# Mutations in an antibody Fv against ribosomal protein uS8c

A leucine followed by two glycines marked one loop of the binding site, placing a branched hydrophobic side chain beside a stretch of bare backbone. The loop belonged to the target, small ribosomal subunit protein uS8c from Spirogyra maxima, and the binder was an antibody Fv. Every structure and binding effect described here was computed, not measured.

Target sequence: MSNDIISNMITSIRNAILSKTKTVDILATTTTRSIAKILLQEGFIDGLRERQENGRRLLLLTLHYERKNKSKITTSLRRISKPGLRVYSNHQEIPKVLGGIGIVILSTSKGIMVDREARHKKIGGEIICYVS

Starting design: VH: EVQLVQSGAEVKKPGASVKVSCKASGYTFTAFVMHWVRQAPGQGLEWIGGIGVLNGRTVYRRKFQGRVTMTADTSTSTVYMELSSLRSEDTAVYYCARQLFMEGFDVWGQGTLVTVSS VL: DVQVTQSPSSLSASVGDRVTITCRSSQSLSLFKVIDALSWYLHKPGKAPQLLIYEASNRASGVPDRFSGSGSGTDFTLTISSLQPEDFATYYCMQEYEAPQTFGQGTKVEIK

Numbering ran sequentially along each chain, without an antibody scheme. Binder residues carry the label VH or VL, and unlabelled residues are the target's. Each variant was made from the running best, at first the starting design, and compared with it.

## VH L54H + VL F32Y

After VH L54H + VL F32Y, the binder was predicted to bind more loosely. VH Leu54 in CDR-H2 had rested against Phe44 and His64, while VL Phe32 in CDR-L1 had occupied a hydrophobic pocket of Ile80, Pro95, Val97, Val104, Ile127 and Tyr130. The variant could not be placed reliably on the target. A tyrosine hydroxyl may have suited that pocket poorly, but neither mutation could be blamed alone. Both were dropped.

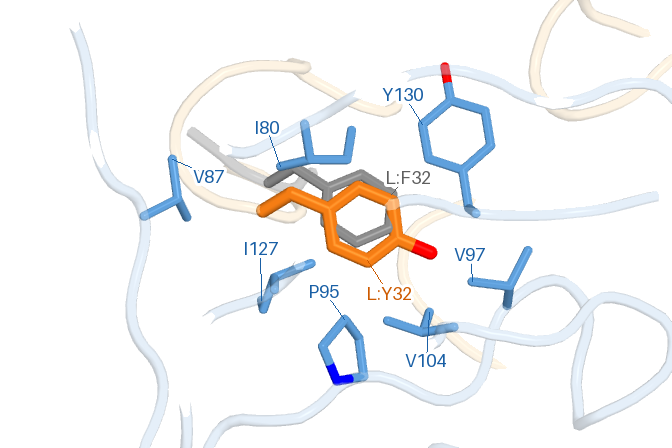
VL F32Y, with the old side chain gray and the new one orange, among blue target residues including Ile80, Pro95, Ile127 and Tyr130. In every panel, a dashed line is a polar contact in that particular model; the text goes by what most predictions agree on, which may be fewer bonds.

## VH G52E

The predicted change in binding for VH G52E was a decrease. VH Gly52 in CDR-H2 had only grazed Ile101, and the variant's binding geometry was uncertain. Glutamate added bulk and charge beside a nonpolar residue, perhaps where there was little room. Glycine stayed.

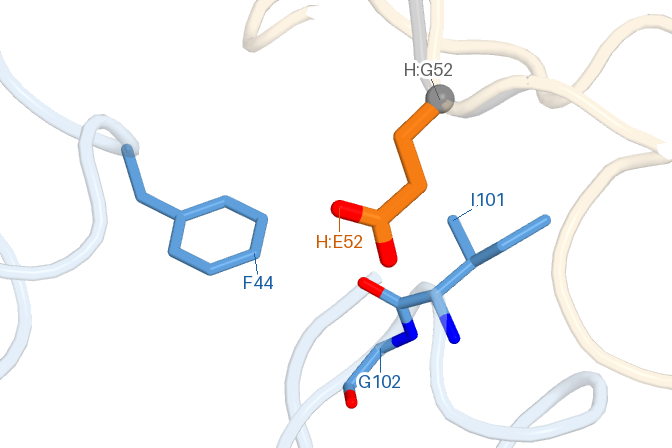
VH G52E laid onto the earlier design's pose, near target Phe44, Ile101 and Gly102.

## VL F32R

When VL F32R was put into the binder, predicted affinity fell. The mutation removed the aromatic ring from the pocket around Pro95 and Ile127, and no dependable pose remained. Burying a charge among nonpolar side chains is costly, which may explain the loss. Phenylalanine was retained.

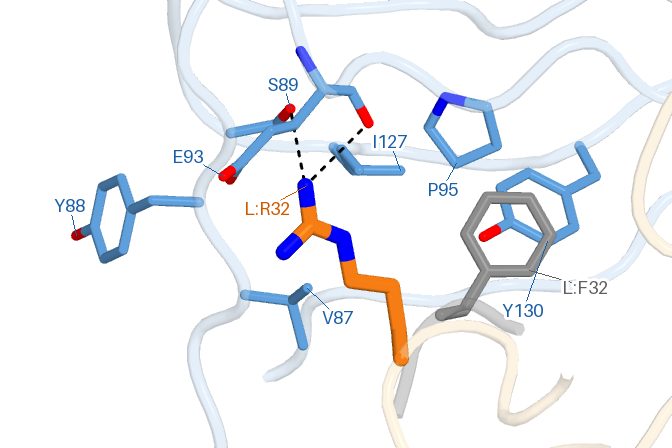
VL F32R, with target residues including Glu93, Pro95, Ile127 and Tyr130.

## VH V33L + VL I35W

When VH V33L + VL I35W was introduced, the modelled complex was weaker. VH Val33 in CDR-H1 had contacted Leu98 and Ile101, and VL Ile35 in CDR-L1 had lain against Arg78 and Tyr130. Both replacements were hydrophobic but larger, so crowding was plausible. Without a trustworthy pose or separate variants, the cause remained open, and neither was kept.

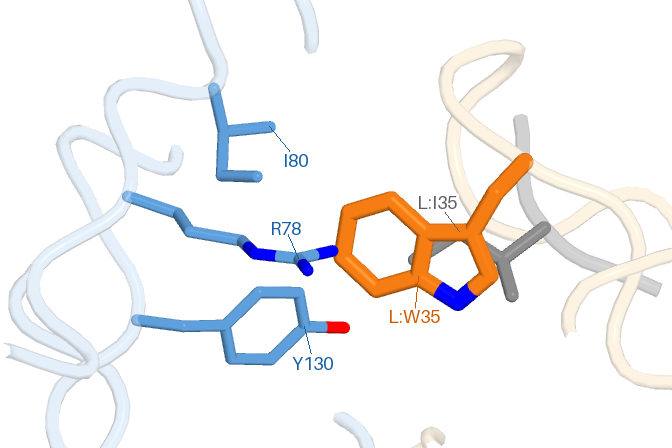
VL I35W beside target Arg78, Ile80 and Tyr130.

## VL A99N

The VL A99N variant showed reduced predicted binding. VL Ala99 in CDR-L3 had brushed the target's Gly99, and the asparagine could not be positioned with confidence. A larger, polar group may have fitted badly so near the target's loop. Alanine remained.

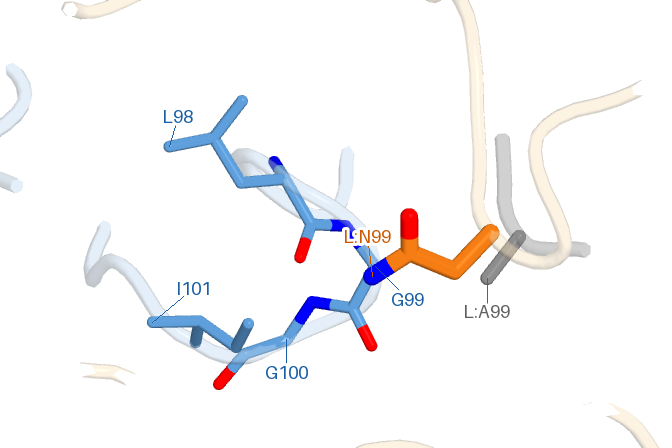
VL A99N superposed on the earlier design's pose, beside the target loop from Leu98 to Ile101.

## VH L54A

After VH L54A, the binder was expected to bind about as before. Leucine's packing against Phe44 and His64 gave way to marginal contact with Gly43 and Ile73, suggesting that the packing had contributed little overall. A visible contact need not be an important one. The running best kept its leucine.

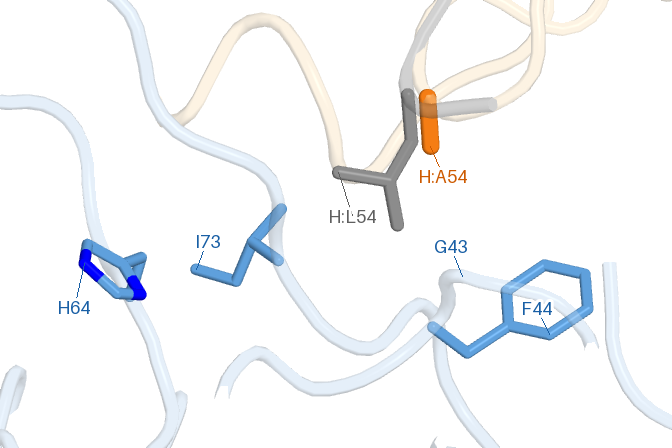
VH L54A among target Gly43, Phe44, His64 and Ile73.

## VH V59N

For VH V59N, computed binding decreased. VH Val59 in CDR-H2 had packed against Ile101, whereas the variant had no well-defined placement. A short polar amide was probably a poorer partner for isoleucine, and the mutation was set aside.

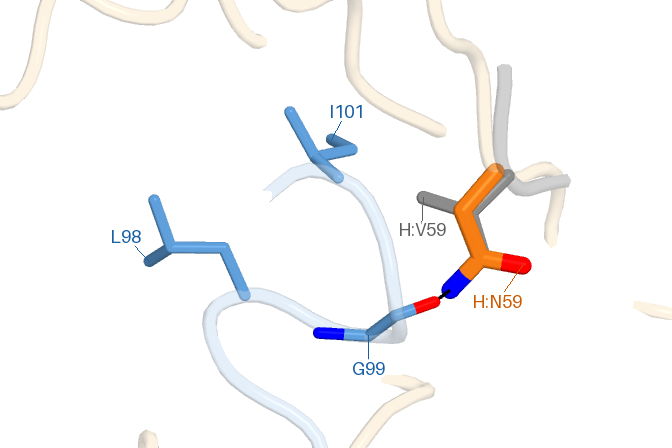
VH V59N near target Leu98, Gly99 and Ile101.

## VH G52I

Putting VH G52I into the binder lowered its predicted affinity. Isoleucine was chemically compatible with nearby Ile101, yet no reliable pose emerged. Since charged and hydrophobic replacements had both lost, the position probably needed glycine's small size or backbone freedom. The running best was unchanged.

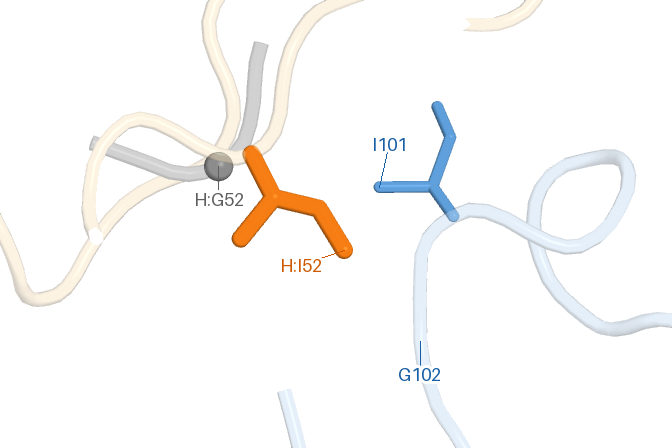
VH G52I next to target Ile101 and Gly102.

## VL Q101L

With VL Q101L introduced, the modelled complex was tighter. VL Gln101 in CDR-L3 had scarcely reached Leu98, but leucine packed against it, and VH Val59 also gained contact with Gly99. Exchanging an amide for a hydrocarbon probably helped shield Leu98 from water. This variant became the running best.

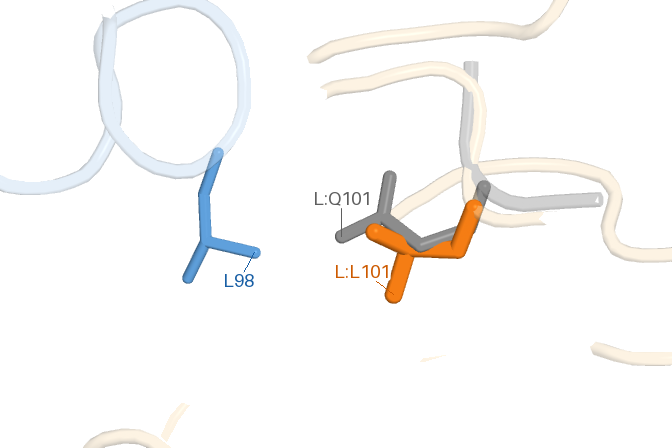
VL Q101L beside target Leu98.

## VH V59H

The VH V59H variant showed improved predicted binding. Histidine preserved valine's packing against Gly99 and Ile101 and added a hydrogen bond to the Gly99 backbone, which has no side chain to screen it. Asparagine had lost here, although before VL Q101L was present, so polarity alone seemed insufficient. The ring may have supplied both reach and packing surface. The mutation was carried forward.

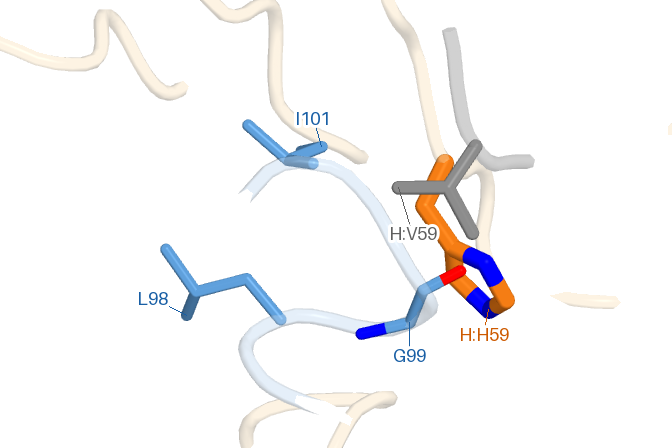
VH V59H with target Leu98, Gly99 and Ile101.

## VL K33V

After VL K33V, the binder was predicted to bind far more loosely. VL Lys33 in CDR-L1 had formed a hydrogen bond to the backbone of Tyr88, in a target strand. Valine's short, nonpolar side chain could make no such bond, and the variant's pose was uncertain. The lysine, which may have anchored its loop, was retained.

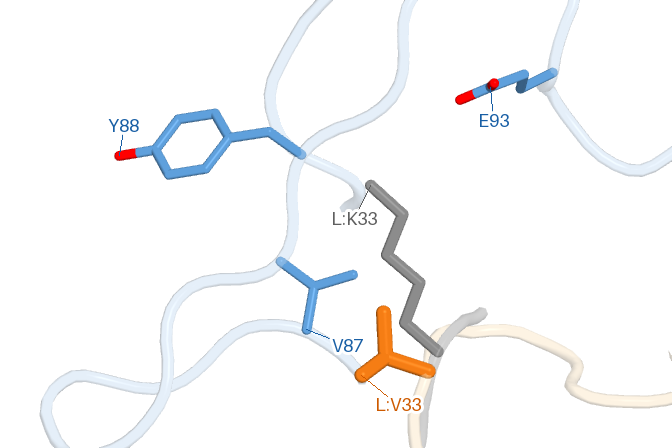
VL K33V near target Val87, Tyr88 and Glu93.

## VH R57S

The computed effect of VH R57S was a large decrease in binding. VH Arg57 in CDR-H2 had made a salt bridge with Glu42, on a target helix, and had leaned against Ile101. Serine held no consistent contact with the target. The arginine's charge pairing and packing apparently outweighed any repulsion from nearby Arg116, and it stayed.

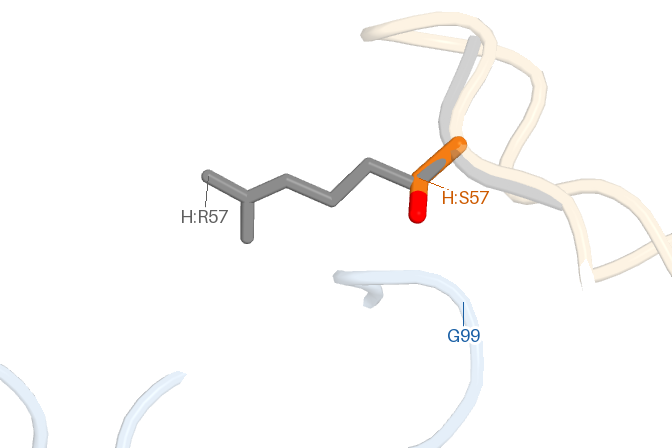
VH R57S with target Gly99, the old binder laid onto the new pose.

## VH M102P + VL V34I

When VH M102P + VL V34I was put into the binder, predicted affinity rose sharply. In CDR-H3, VH Met102 had packed against Leu98, whereas proline only skimmed Arg78 and Tyr130. In CDR-L1, VL Val34 had made faint contact with Ile80, Leu85 and Val87, and the longer isoleucine settled against Ile80.

Farther away, the backbones of VH Phe29 and VH Thr30 gained hydrogen bonds to Glu66, VH Thr30 met His64, and VH Phe101 lost contact with Arg78. Proline may have reshaped or stiffened CDR-H3, and isoleucine may have filled a gap, but their contributions could not be separated. Both entered the running best.

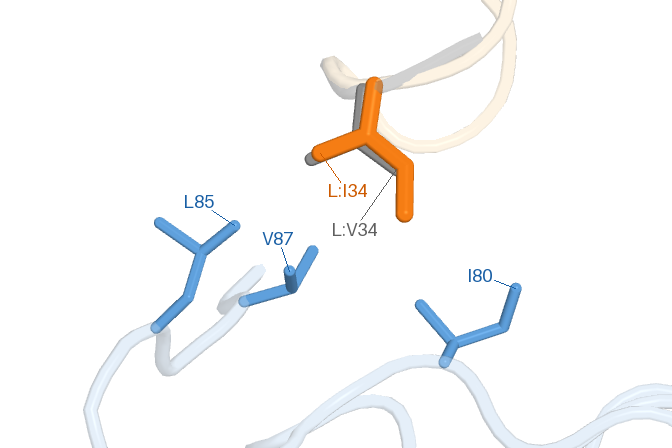
VL V34I among target Ile80, Leu85 and Val87.

## VH F32Y + VH H59V

When VH F32Y + VH H59V was introduced, the predicted complex was weaker. VH Phe32 in CDR-H1 had rested on Thr74, while tyrosine merely brushed Lys70. The restored valine still met Gly99 and Ile101 but lacked histidine's hydrogen bond.

Contacts elsewhere shifted in both directions: VH Phe101, for example, gained a backbone hydrogen bond to Ser76, while VH His35 and VL Ala99 lost their packing against Leu98. The result agreed with the earlier preference for histidine but left the tyrosine's own effect unknown. Neither mutation was kept.

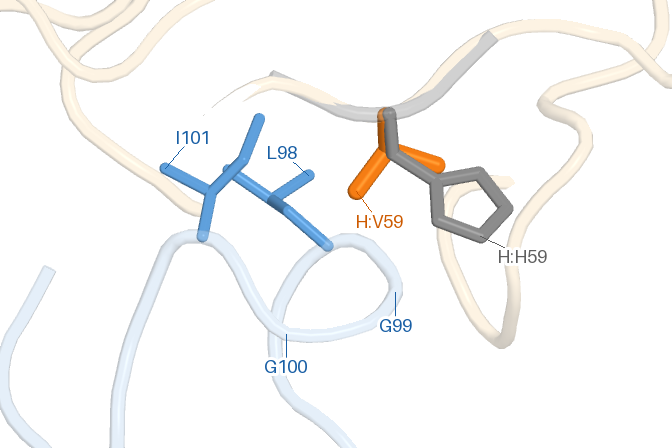
VH H59V along the target loop from Leu98 to Ile101.

## VL L101K

The VL L101K variant showed greatly reduced predicted binding. Lysine hardly contacted Leu98, where leucine had packed, and among other shifts VH His35 also lost Leu98. With glutamine and lysine both inferior to leucine, the position appeared to favor a nonpolar partner for Leu98. Leucine stayed.

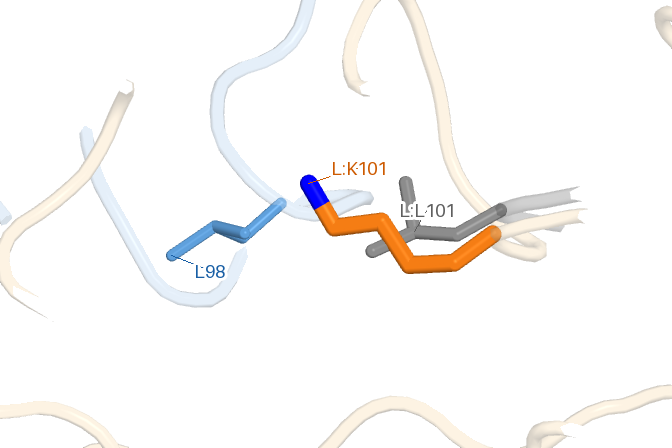
VL L101K next to target Leu98.

## VL L31I + VL F32D

After VL L31I + VL F32D, the binder was expected to bind much more loosely. VL Leu31 in CDR-L1 had lain against Pro95, beside the pocket holding VL Phe32, and the variant gave no credible pose. Aspartate seemed the likelier cause, being small and charged, although the conservative change next to it was never isolated. Both were discarded.

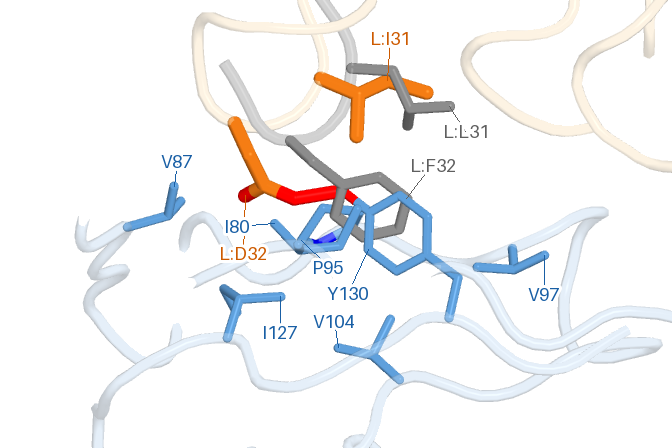
VL L31I + VL F32D, with target residues including Ile80, Pro95, Val104, Ile127 and Tyr130.

## The final design: VH V59H + VH M102P + VL V34I + VL Q101L

The best design overall carried these four mutations. It was predicted to bind far better than the start, and its interface was modelled with confidence.

Final sequence: VH: EVQLVQSGAEVKKPGASVKVSCKASGYTFTAFVMHWVRQAPGQGLEWIGGIGVLNGRTHYRRKFQGRVTMTADTSTSTVYMELSSLRSEDTAVYYCARQLFPEGFDVWGQGTLVTVSS VL: DVQVTQSPSSLSASVGDRVTITCRSSQSLSLFKIIDALSWYLHKPGKAPQLLIYEASNRASGVPDRFSGSGSGTDFTLTISSLQPEDFATYYCMQEYEAPLTFGQGTKVEIK

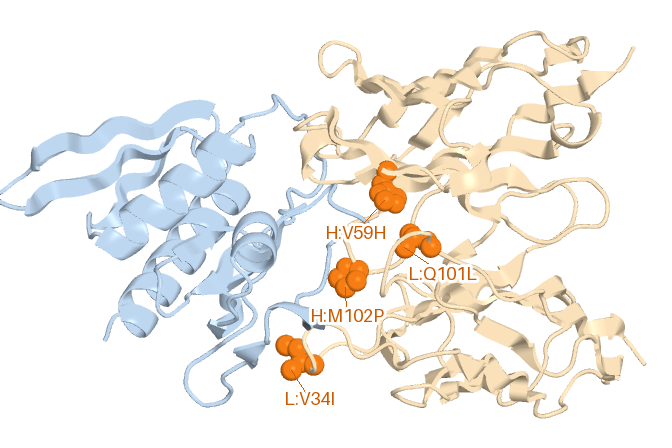
The whole final complex, with the target pale blue, the binder pale orange and the side chains that differ from the start as orange spheres.

## What the predictions favored

The predictions favored close packing around Leu98, with leucine at VL 101, supported in the final model by VH Val33, VH His35, VH Gln99, VH Phe101 and VL Ala99. Along the same target loop, histidine at VH 59 combined packing with a hydrogen bond to the Gly99 backbone. A second hydrophobic region, around Ile80, Pro95 and Tyr130, was best served by phenylalanine at VL 32. Isoleucine at VL 34 and proline at VH 102 were favored as a pair.

Long, basic side chains appeared to provide the polar anchors, VH Arg57 reaching Glu42 and VL Lys33 reaching the Tyr88 backbone, whereas VH 54 tolerated trimming to alanine. The predictions argued against shortening those anchors, replacing VH Gly52 with bulky residues, placing asparagine at VH 59 or VL 99, and bringing charge to the hydrophobic contacts at VL 32 and VL 101.